Designing a minibinder against a sugar diacid recognition domain

The target is a sugar diacid recognition domain-containing protein from Gammaproteobacteria.

Target sequence: MKITPELAQAIVQRAIKIINNVLNVMDEQGYIIASTDSSRLHQRHEGAILAMSERRIIEINSDMQNNMHGVKPGVNLPIFFKEKAIGVIGISGQLDEVRQYGELVRMAAEMTVEHAFELNSCS

Starting binder sequence: MTRIEEYIEVLQRLLRVLRRKRARARRRIRESGEEGRKIPALLYWVYTLMINAVERRIRRLRAAREEDLDPEDFRAFVRRLRDNIRIIDEIEA

Structure prediction before any mutation:
Amino acid sequence: MKITPELAQAIVQRAIKIINNVLNVMDEQGYIIASTDSSRLHQRHEGAILAMSERRIIEINSDMQNNMHGVKPGVNLPIFFKEKAIGVIGISGQLDEVRQYGELVRMAAEMTVEHAFELNSCS
Amino acid sequence: MTRIEEYIEVLQRLLRVLRRKRARARRRIRESGEEGRKIPALLYWVYTLMINAVERRIRRLRAAREEDLDPEDFRAFVRRLRDNIRIIDEIEA
Repeated sequence: MKITPELAQAIVQRAIKIINNVLNVMDEQGYIIASTDSSRLHQRHEGAILAMSERRIIEINSDMQNNMHGVKPGVNLPIFFKEKAIGVIGISGQLDEVRQYGELVRMAAEMTVEHAFELNSCS
Repeated sequence: MTRIEEYIEVLQRLLRVLRRKRARARRRIRESGEEGRKIPALLYWVYTLMINAVERRIRRLRAAREEDLDPEDFRAFVRRLRDNIRIIDEIEA
């Protein structure tokens, strides 16, 4: 299953009602397919590529920002479906803040993906 | 116990955890000043989103038939769900 732009946008739109953080949803190739900052769409995010390949949360601090193209401080978390990483959700911000809720946002995104799969499995 | 009944039971366990965590977030909002409320308010929203999604899934499963479930998909979803419950219990939030 792939995260569609429509699903990615739904995840982002729900999140922006409460936070000012930049949220990105990236596909399995690391391209941004939904963002709270529309100027970021279709750009490739190196933090997402790393999260996909290492299959773990990637924390980006200021030192890594200086060494990586197109990234800001924050966290990038792989989204899993059926034991496979299918995309990445990125949350920009100070690590001590975003670390507290990053895993929860990932789990909410995963539940949204599973729901979308269930809606489409018997069509 | 059927596969549907097992799945619902684990989802109900997740609901209990999510509701406890959301109540904690609400208390933190009340106890915080303007700057300290940003994180608890976000957590409250996330827990509400998750609760609503779990409740929707339970309703759909109650209407589903066992023959409509792929056994491999069911095992993967339940295993991931148990992992997520453990993750939620372990975070401070």

Every structure and binding outcome here is a computed prediction, with no experiment behind it.

1. R60→E is likely a setback relative to the starting design, the initial running best. On the binder's second helix, R60 forms a salt bridge with target E118 and a hydrogen bond to its backbone. Glutamate loses both and only grazes target H115, while binder R57 loses its bridge to target E114. This acidic patch appears to prefer a positive partner.

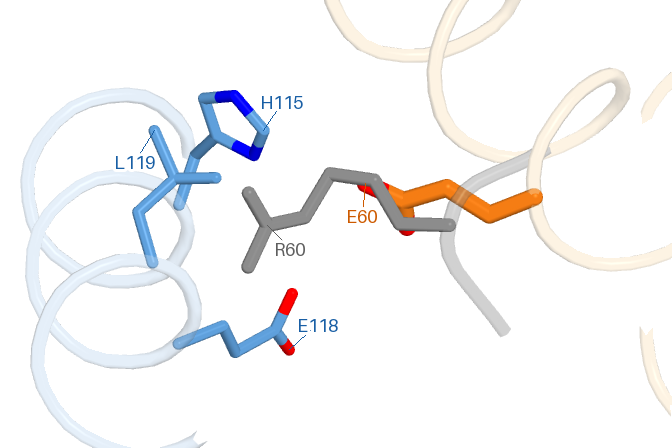
R60→E near target H115, E118 and L119, with the old side chain gray, the new one orange and target residues blue. Dashes in these pictures mark polar contacts in a single prediction; the description keeps to bonds found in a majority of the models.

2. Introduce E90→A and what you get is no real shift in predicted binding. Neither side chain at this third-helix position touches the target steadily, so the lost charge probably matters little. Some contacts rearrange elsewhere, and the starting design stays.

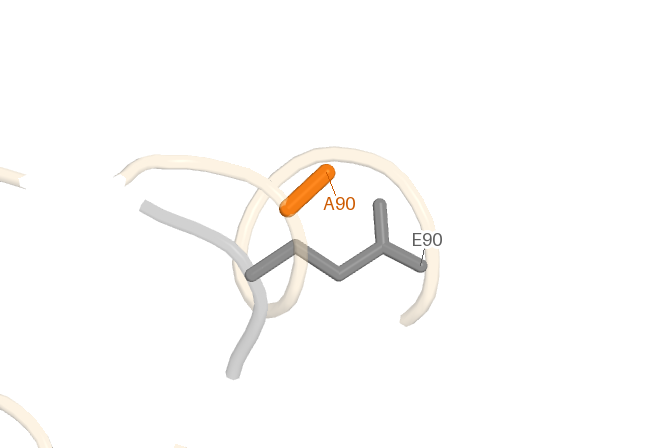
E90→A, with no target residue close enough to draw.

3. Predicted affinity after L42→W, W45→F, R56→N and R80→F stands far below that of the running best, and no reliable pose emerges. In the starting binder, L42 rests against target I18, I19 and Y101, W45 covers target R14, A15 and I18, and R80 bridges to target E110. Removing R56 and R80 could ease repulsion from target R14 and R106, but any benefit is apparently outweighed. No single replacement can be blamed.

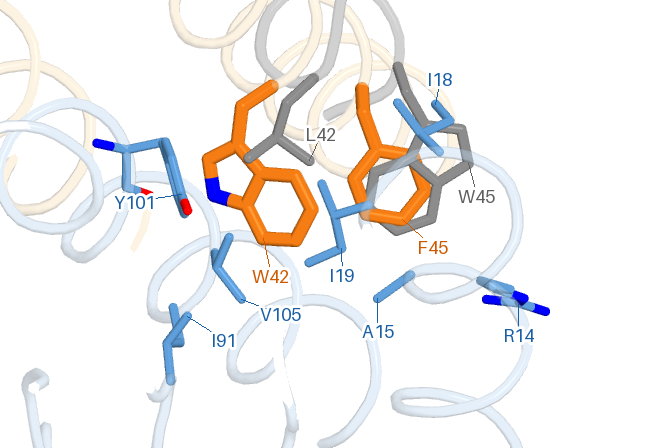
L42→W and W45→F laid onto the earlier pose, near target R14, A15, I18, I19 and Y101.

4. Pairing F77→L with N84→H, both on the third helix, is likely a step backward. Binder F77 lies against target F81, K82 and F117, whereas the smaller leucine makes no steady contact. H84 keeps the asparagine's contact with target M107 and adds M111. Losing the aromatic contacts may outweigh that gain, though the two effects are not separated.

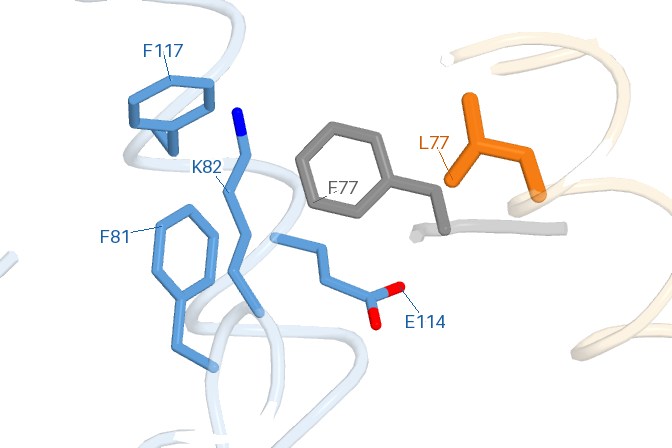
F77→L beside target F81, K82, E114 and F117.

5. Introduce L42→Y with I87→W and the model gives a decline in binding. Binder Y42 keeps target I19 and reaches V105, but gives up the leucine's contacts with I18 and Y101. W87 extends from target M107 onto E103 and L104. Larger rings touch new residues here without making a better overall fit.

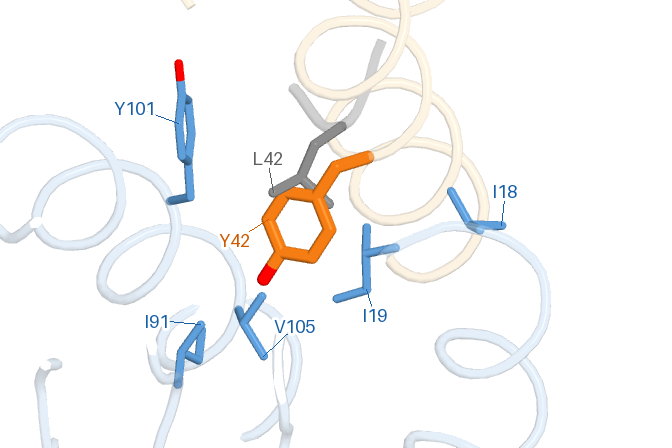
L42→Y among target I18, I19, Y101 and V105.

6. Computed affinity after A76→R falls below that of the running best. The binder's alanine just brushes target K82 and E83. Arginine could in principle pair with E83, but finds no steady partner, and neighboring binder residues D73 and F77 lose their packing against target K82 and F81, respectively. The long side chain may unsettle this edge of the interface.

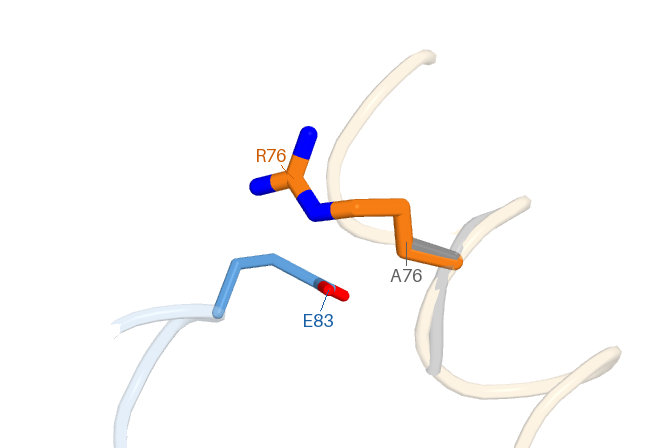
A76→R near target E83, with the old binder laid onto the new pose.

7. Combining L42→Y, L43→H, R57→K and R80→F is likely a severe setback, with no dependable pose. Both binder leucines normally meet target Y101, and the arginines bridge to target glutamates, R57 to E114 and E118, and R80 to E110. Lysine preserves one charge, but altering greasy contacts and salt bridges together is plausibly too much.

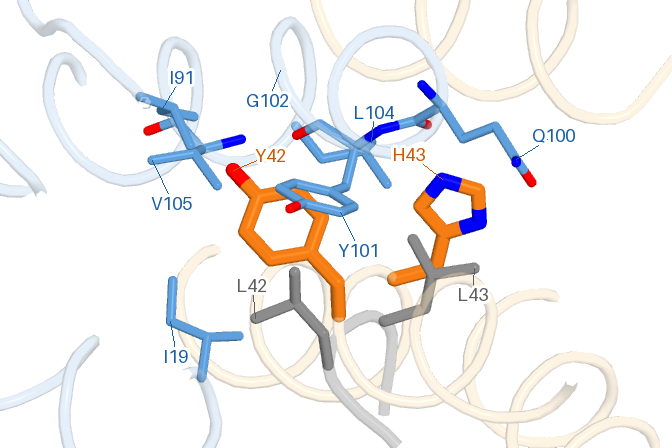
L42→Y and L43→H laid onto the earlier pose, near target I19, Q100, Y101, L104 and V105.

8. Make Y7→L, L43→I, F77→L and R79→N, and the result is a steep decline in predicted binding, again without a settled pose. Binder Y7 has no steady target contact. The other replacements alter the contact with target Y101, shrink the ring beside target F81 and F117, and remove a bridge to target E83. Their individual costs are unknown.

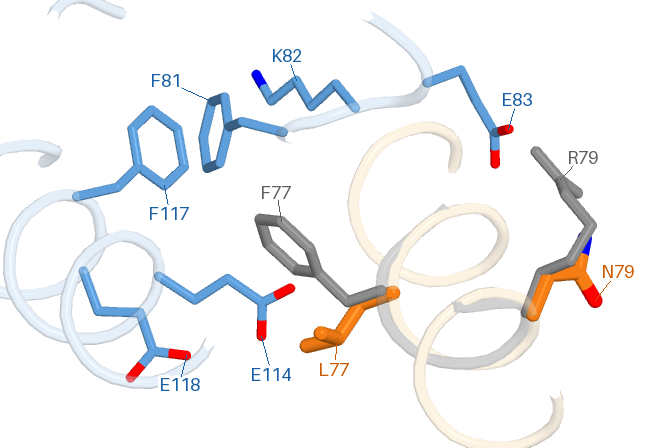
F77→L and R79→N laid onto the earlier pose, near target F81, K82, E83 and F117.

9. Modelled affinity after I88→L stands above that of the running best. Both side chains on the binder's third helix touch target M107. Elsewhere, binder V46 gains target I18, while W45 and L49 lose their packing against target R14. The contacts do not clearly explain the gain, although leucine generally suits a helix better than isoleucine. L88 is carried forward.

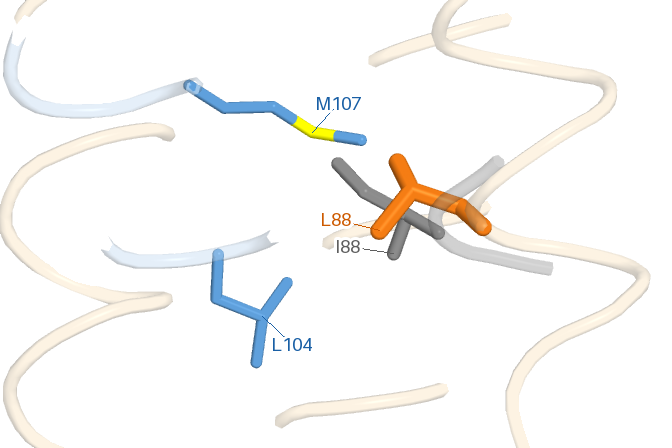
I88→L beside target L104 and M107.

10. V46→F is likely an improvement. From the binder's second helix, valine touches target I18 and L104. Phenylalanine keeps both and adds I19, V105 and A108, so in this pose the ring seems to fill a hydrophobic hollow between target helices. F46 joins the running best.

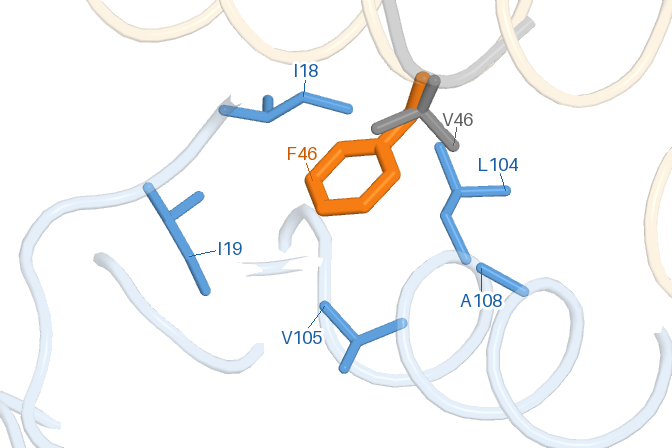
V46→F among target I18, I19, L104, V105 and A108.

11. Introduce L81→H and you get weaker predicted binding. The binder's leucine has no steady target contact, whereas histidine touches target M111 and hydrogen-bonds to E114. Binder W45 meanwhile loses target I18. That distant loss may offset the new contacts, and L81 stays.

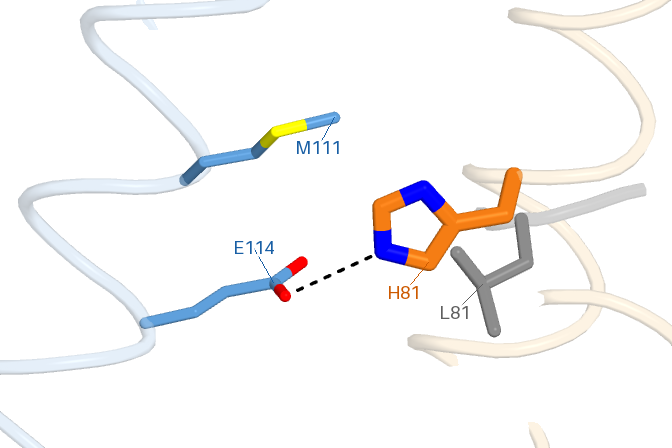
L81→H beside target M111 and E114.

12. Expected affinity after R80→W lies far below that of the running best. The binder's arginine touches target F80 and bridges to E110, despite the like charge of R106 nearby. Tryptophan settles against target M111 instead, and the binder shifts, breaking the bridge from its K38 to target E97 and pulling its F46 off target I18. The arginine's charge probably helps anchor the third helix.

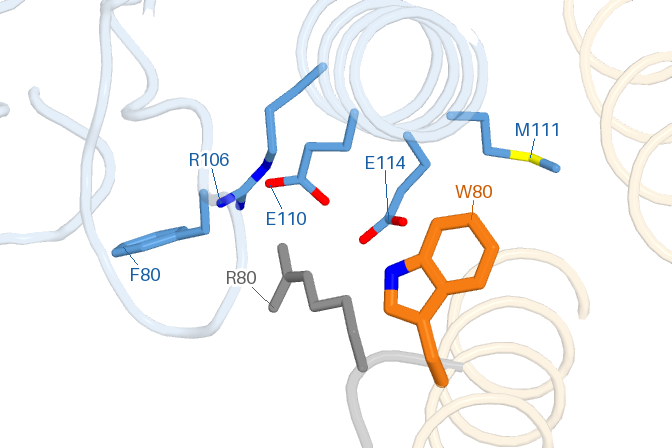
R80→W near target F80, R106, E110, M111 and E114.

13. The set I39→Q, D73→E, L88→A and I91→F is likely a loss. Binder position 39 lets go of target E97, Q100 and Y101, position 73 of K82, and position 88 of M107. F91 gains a hold on target E103 and L104, but the pose moves and binder F46 leaves target I18, I19 and V105. The combined loss of hydrophobic packing is a plausible cause.

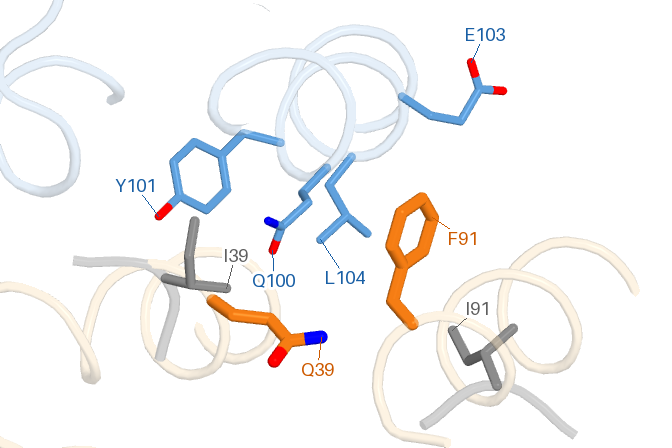
I39→Q and I91→F near target Q100, Y101, E103 and L104, with the old binder laid onto the new pose.

14. Introduce L42→E, F46→Y, R79→N and R80→Y, and predicted binding drops sharply, leaving no trustworthy pose. The binder now carries a charge where leucine met target I18, I19 and Y101, adds a hydroxyl to its ring at 46, and lacks the arginines that bridged to target E83 and E110. Burying glutamate should be costly, but its share is not isolated.

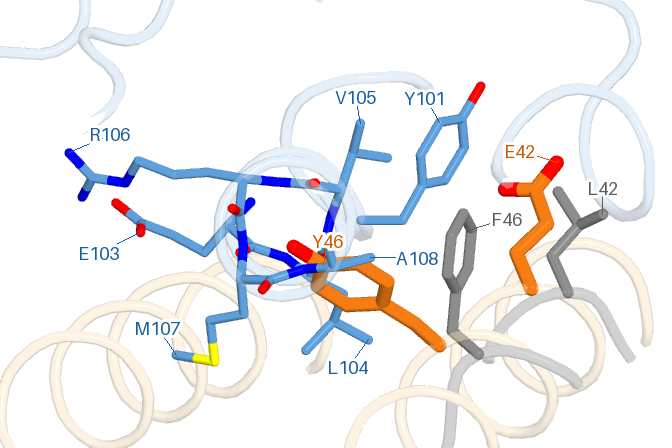
F46→Y and L42→E laid onto the earlier pose, near target Y101, L104, V105 and A108.

15. Predicted affinity after F46→Y, R79→N, L81→H and A93→E stands above that of the running best. The binder adopts a shifted pose, with Y46 leaving the hollow around target I18 and V105 to lie against M107 and M111. Binder H81 also meets M111, and K38 trades its bridge to target E97 for packing against I19 and Y101. N79 gives up the bridge to target E83, and terminal E93 has no steady contact. Since L81→H alone is unfavorable, its effect may depend on its surroundings. No replacement earns sole credit, and all four are carried forward.

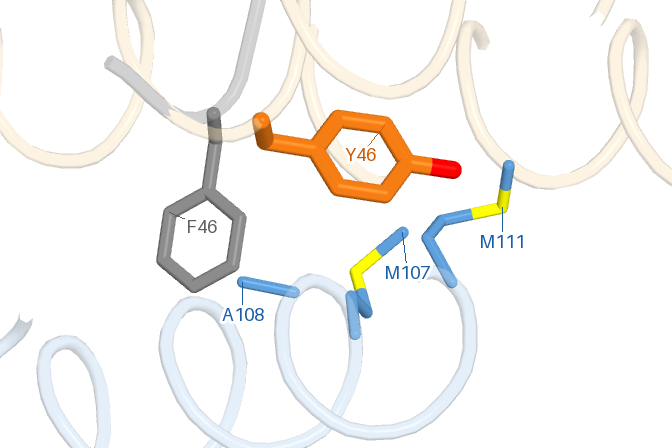
F46→Y near target M107, A108 and M111, with the old binder laid onto the new pose.

16. Y46→V is likely a major setback. The binder's tyrosine lies against target M107 and M111, whereas valine touches I18 as the pose shifts again and binder K38 leaves target I19 and Y101. In this particular sequence, the ring seems to help hold the arrangement reached in step 15. Y46 stays.

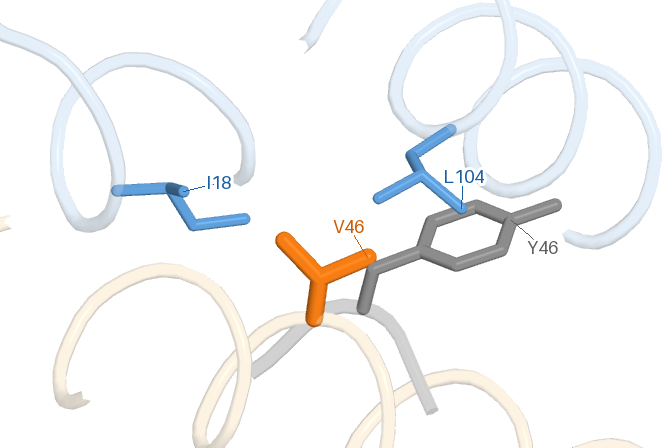
Y46→V near target I18 and L104, with the old binder laid onto the new pose.

17. Introduce V10→A together with Y46→V and what you get is an improvement in predicted binding. This time the pose holds, binder V46 touches target L104 and M107, and binder M50 gains target M111. Only V10→A separates this variant from that of step 16, yet position 10, on the first helix, has no steady target contact before or after. The contacts do not explain the difference, which may arise from how the binder's helices pack together. Both replacements are carried forward.

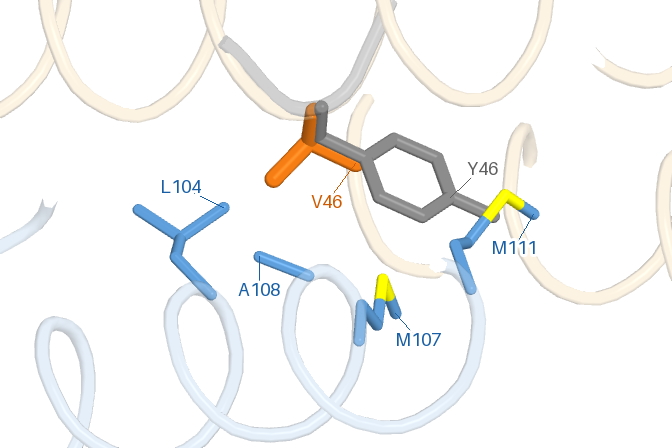
Y46→V among target L104, M107, A108 and M111.

18. Computed affinity after N79→R and D83→E is about level with that of the running best. Neither third-helix position touches the target steadily, and the restored arginine does not recover its bridge to target E83, presumably because the pose has changed. Binder I87 loses target M107, and the running best stays.

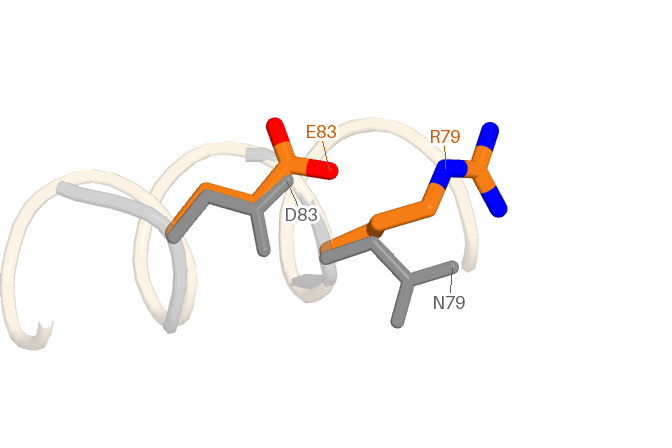
N79→R and D83→E, with no target residue close enough to draw.

19. L42→D with N84→F is likely a large setback, and no convincing pose is found. Binder L42 sits among target I18, I19, Y101 and L104, an oily setting poorly suited to aspartate. Phenylalanine adds bulk where binder N84 meets target M107. Either could contribute, though every variant that replaces L42 fares worse.

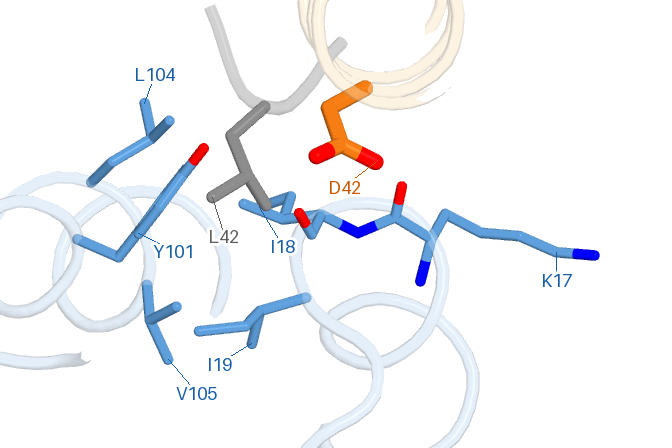
L42→D near target I18, I19, Y101, L104 and V105.

The best design overall comes from step 17. It carries V10→A, R79→N, L81→H, I88→L and A93→E, with position 46 back at valine. Its interface is modelled with confidence, and it is predicted to bind far better than the starting design.

Final binder sequence: MTRIEEYIEALQRLLRVLRRKRARARRRIRESGEEGRKIPALLYWVYTLMINAVERRIRRLRAAREEDLDPEDFRAFVNRHRDNIRILDEIEE

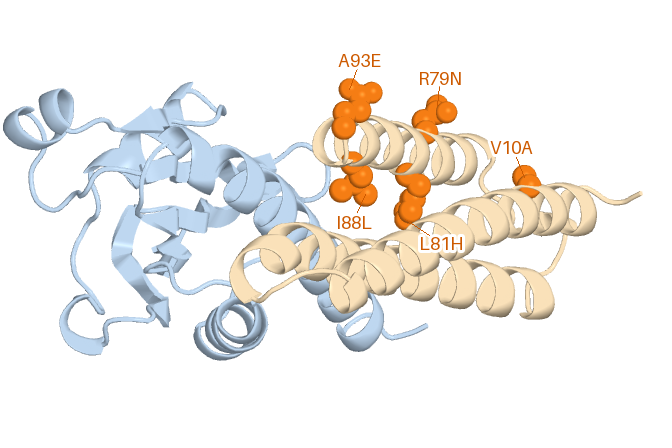
The final complex, with the target pale blue, the binder pale orange and side chains that differ from the start as orange spheres.

Against this target, the predictions favor a broad hydrophobic face. On the binder's second helix, I39, L42, L43, W45, V46, L49 and M50 cover target I18, I19, Y101, L104, A108 and M111. On the third, H81, N84, I87, L88 and I91 meet target M111, M107 and L104. Leucine is preferred to isoleucine at 88. Position 46 takes valine or an aromatic ring depending on the pose and the rest of the binder, including position 10 away from the interface.

At the edge of that face, the predictions favor positive charge, with binder R56 and R60 pairing with target E118, and binder R80 with target E114. They disfavor an acid at 60 and an aromatic ring at 80. They also argue for keeping leucine at 42 over acids or large rings, although those are tested only in combination. Added contacts alone are a poor guide, because a replacement can find new partners while loosening the fit elsewhere.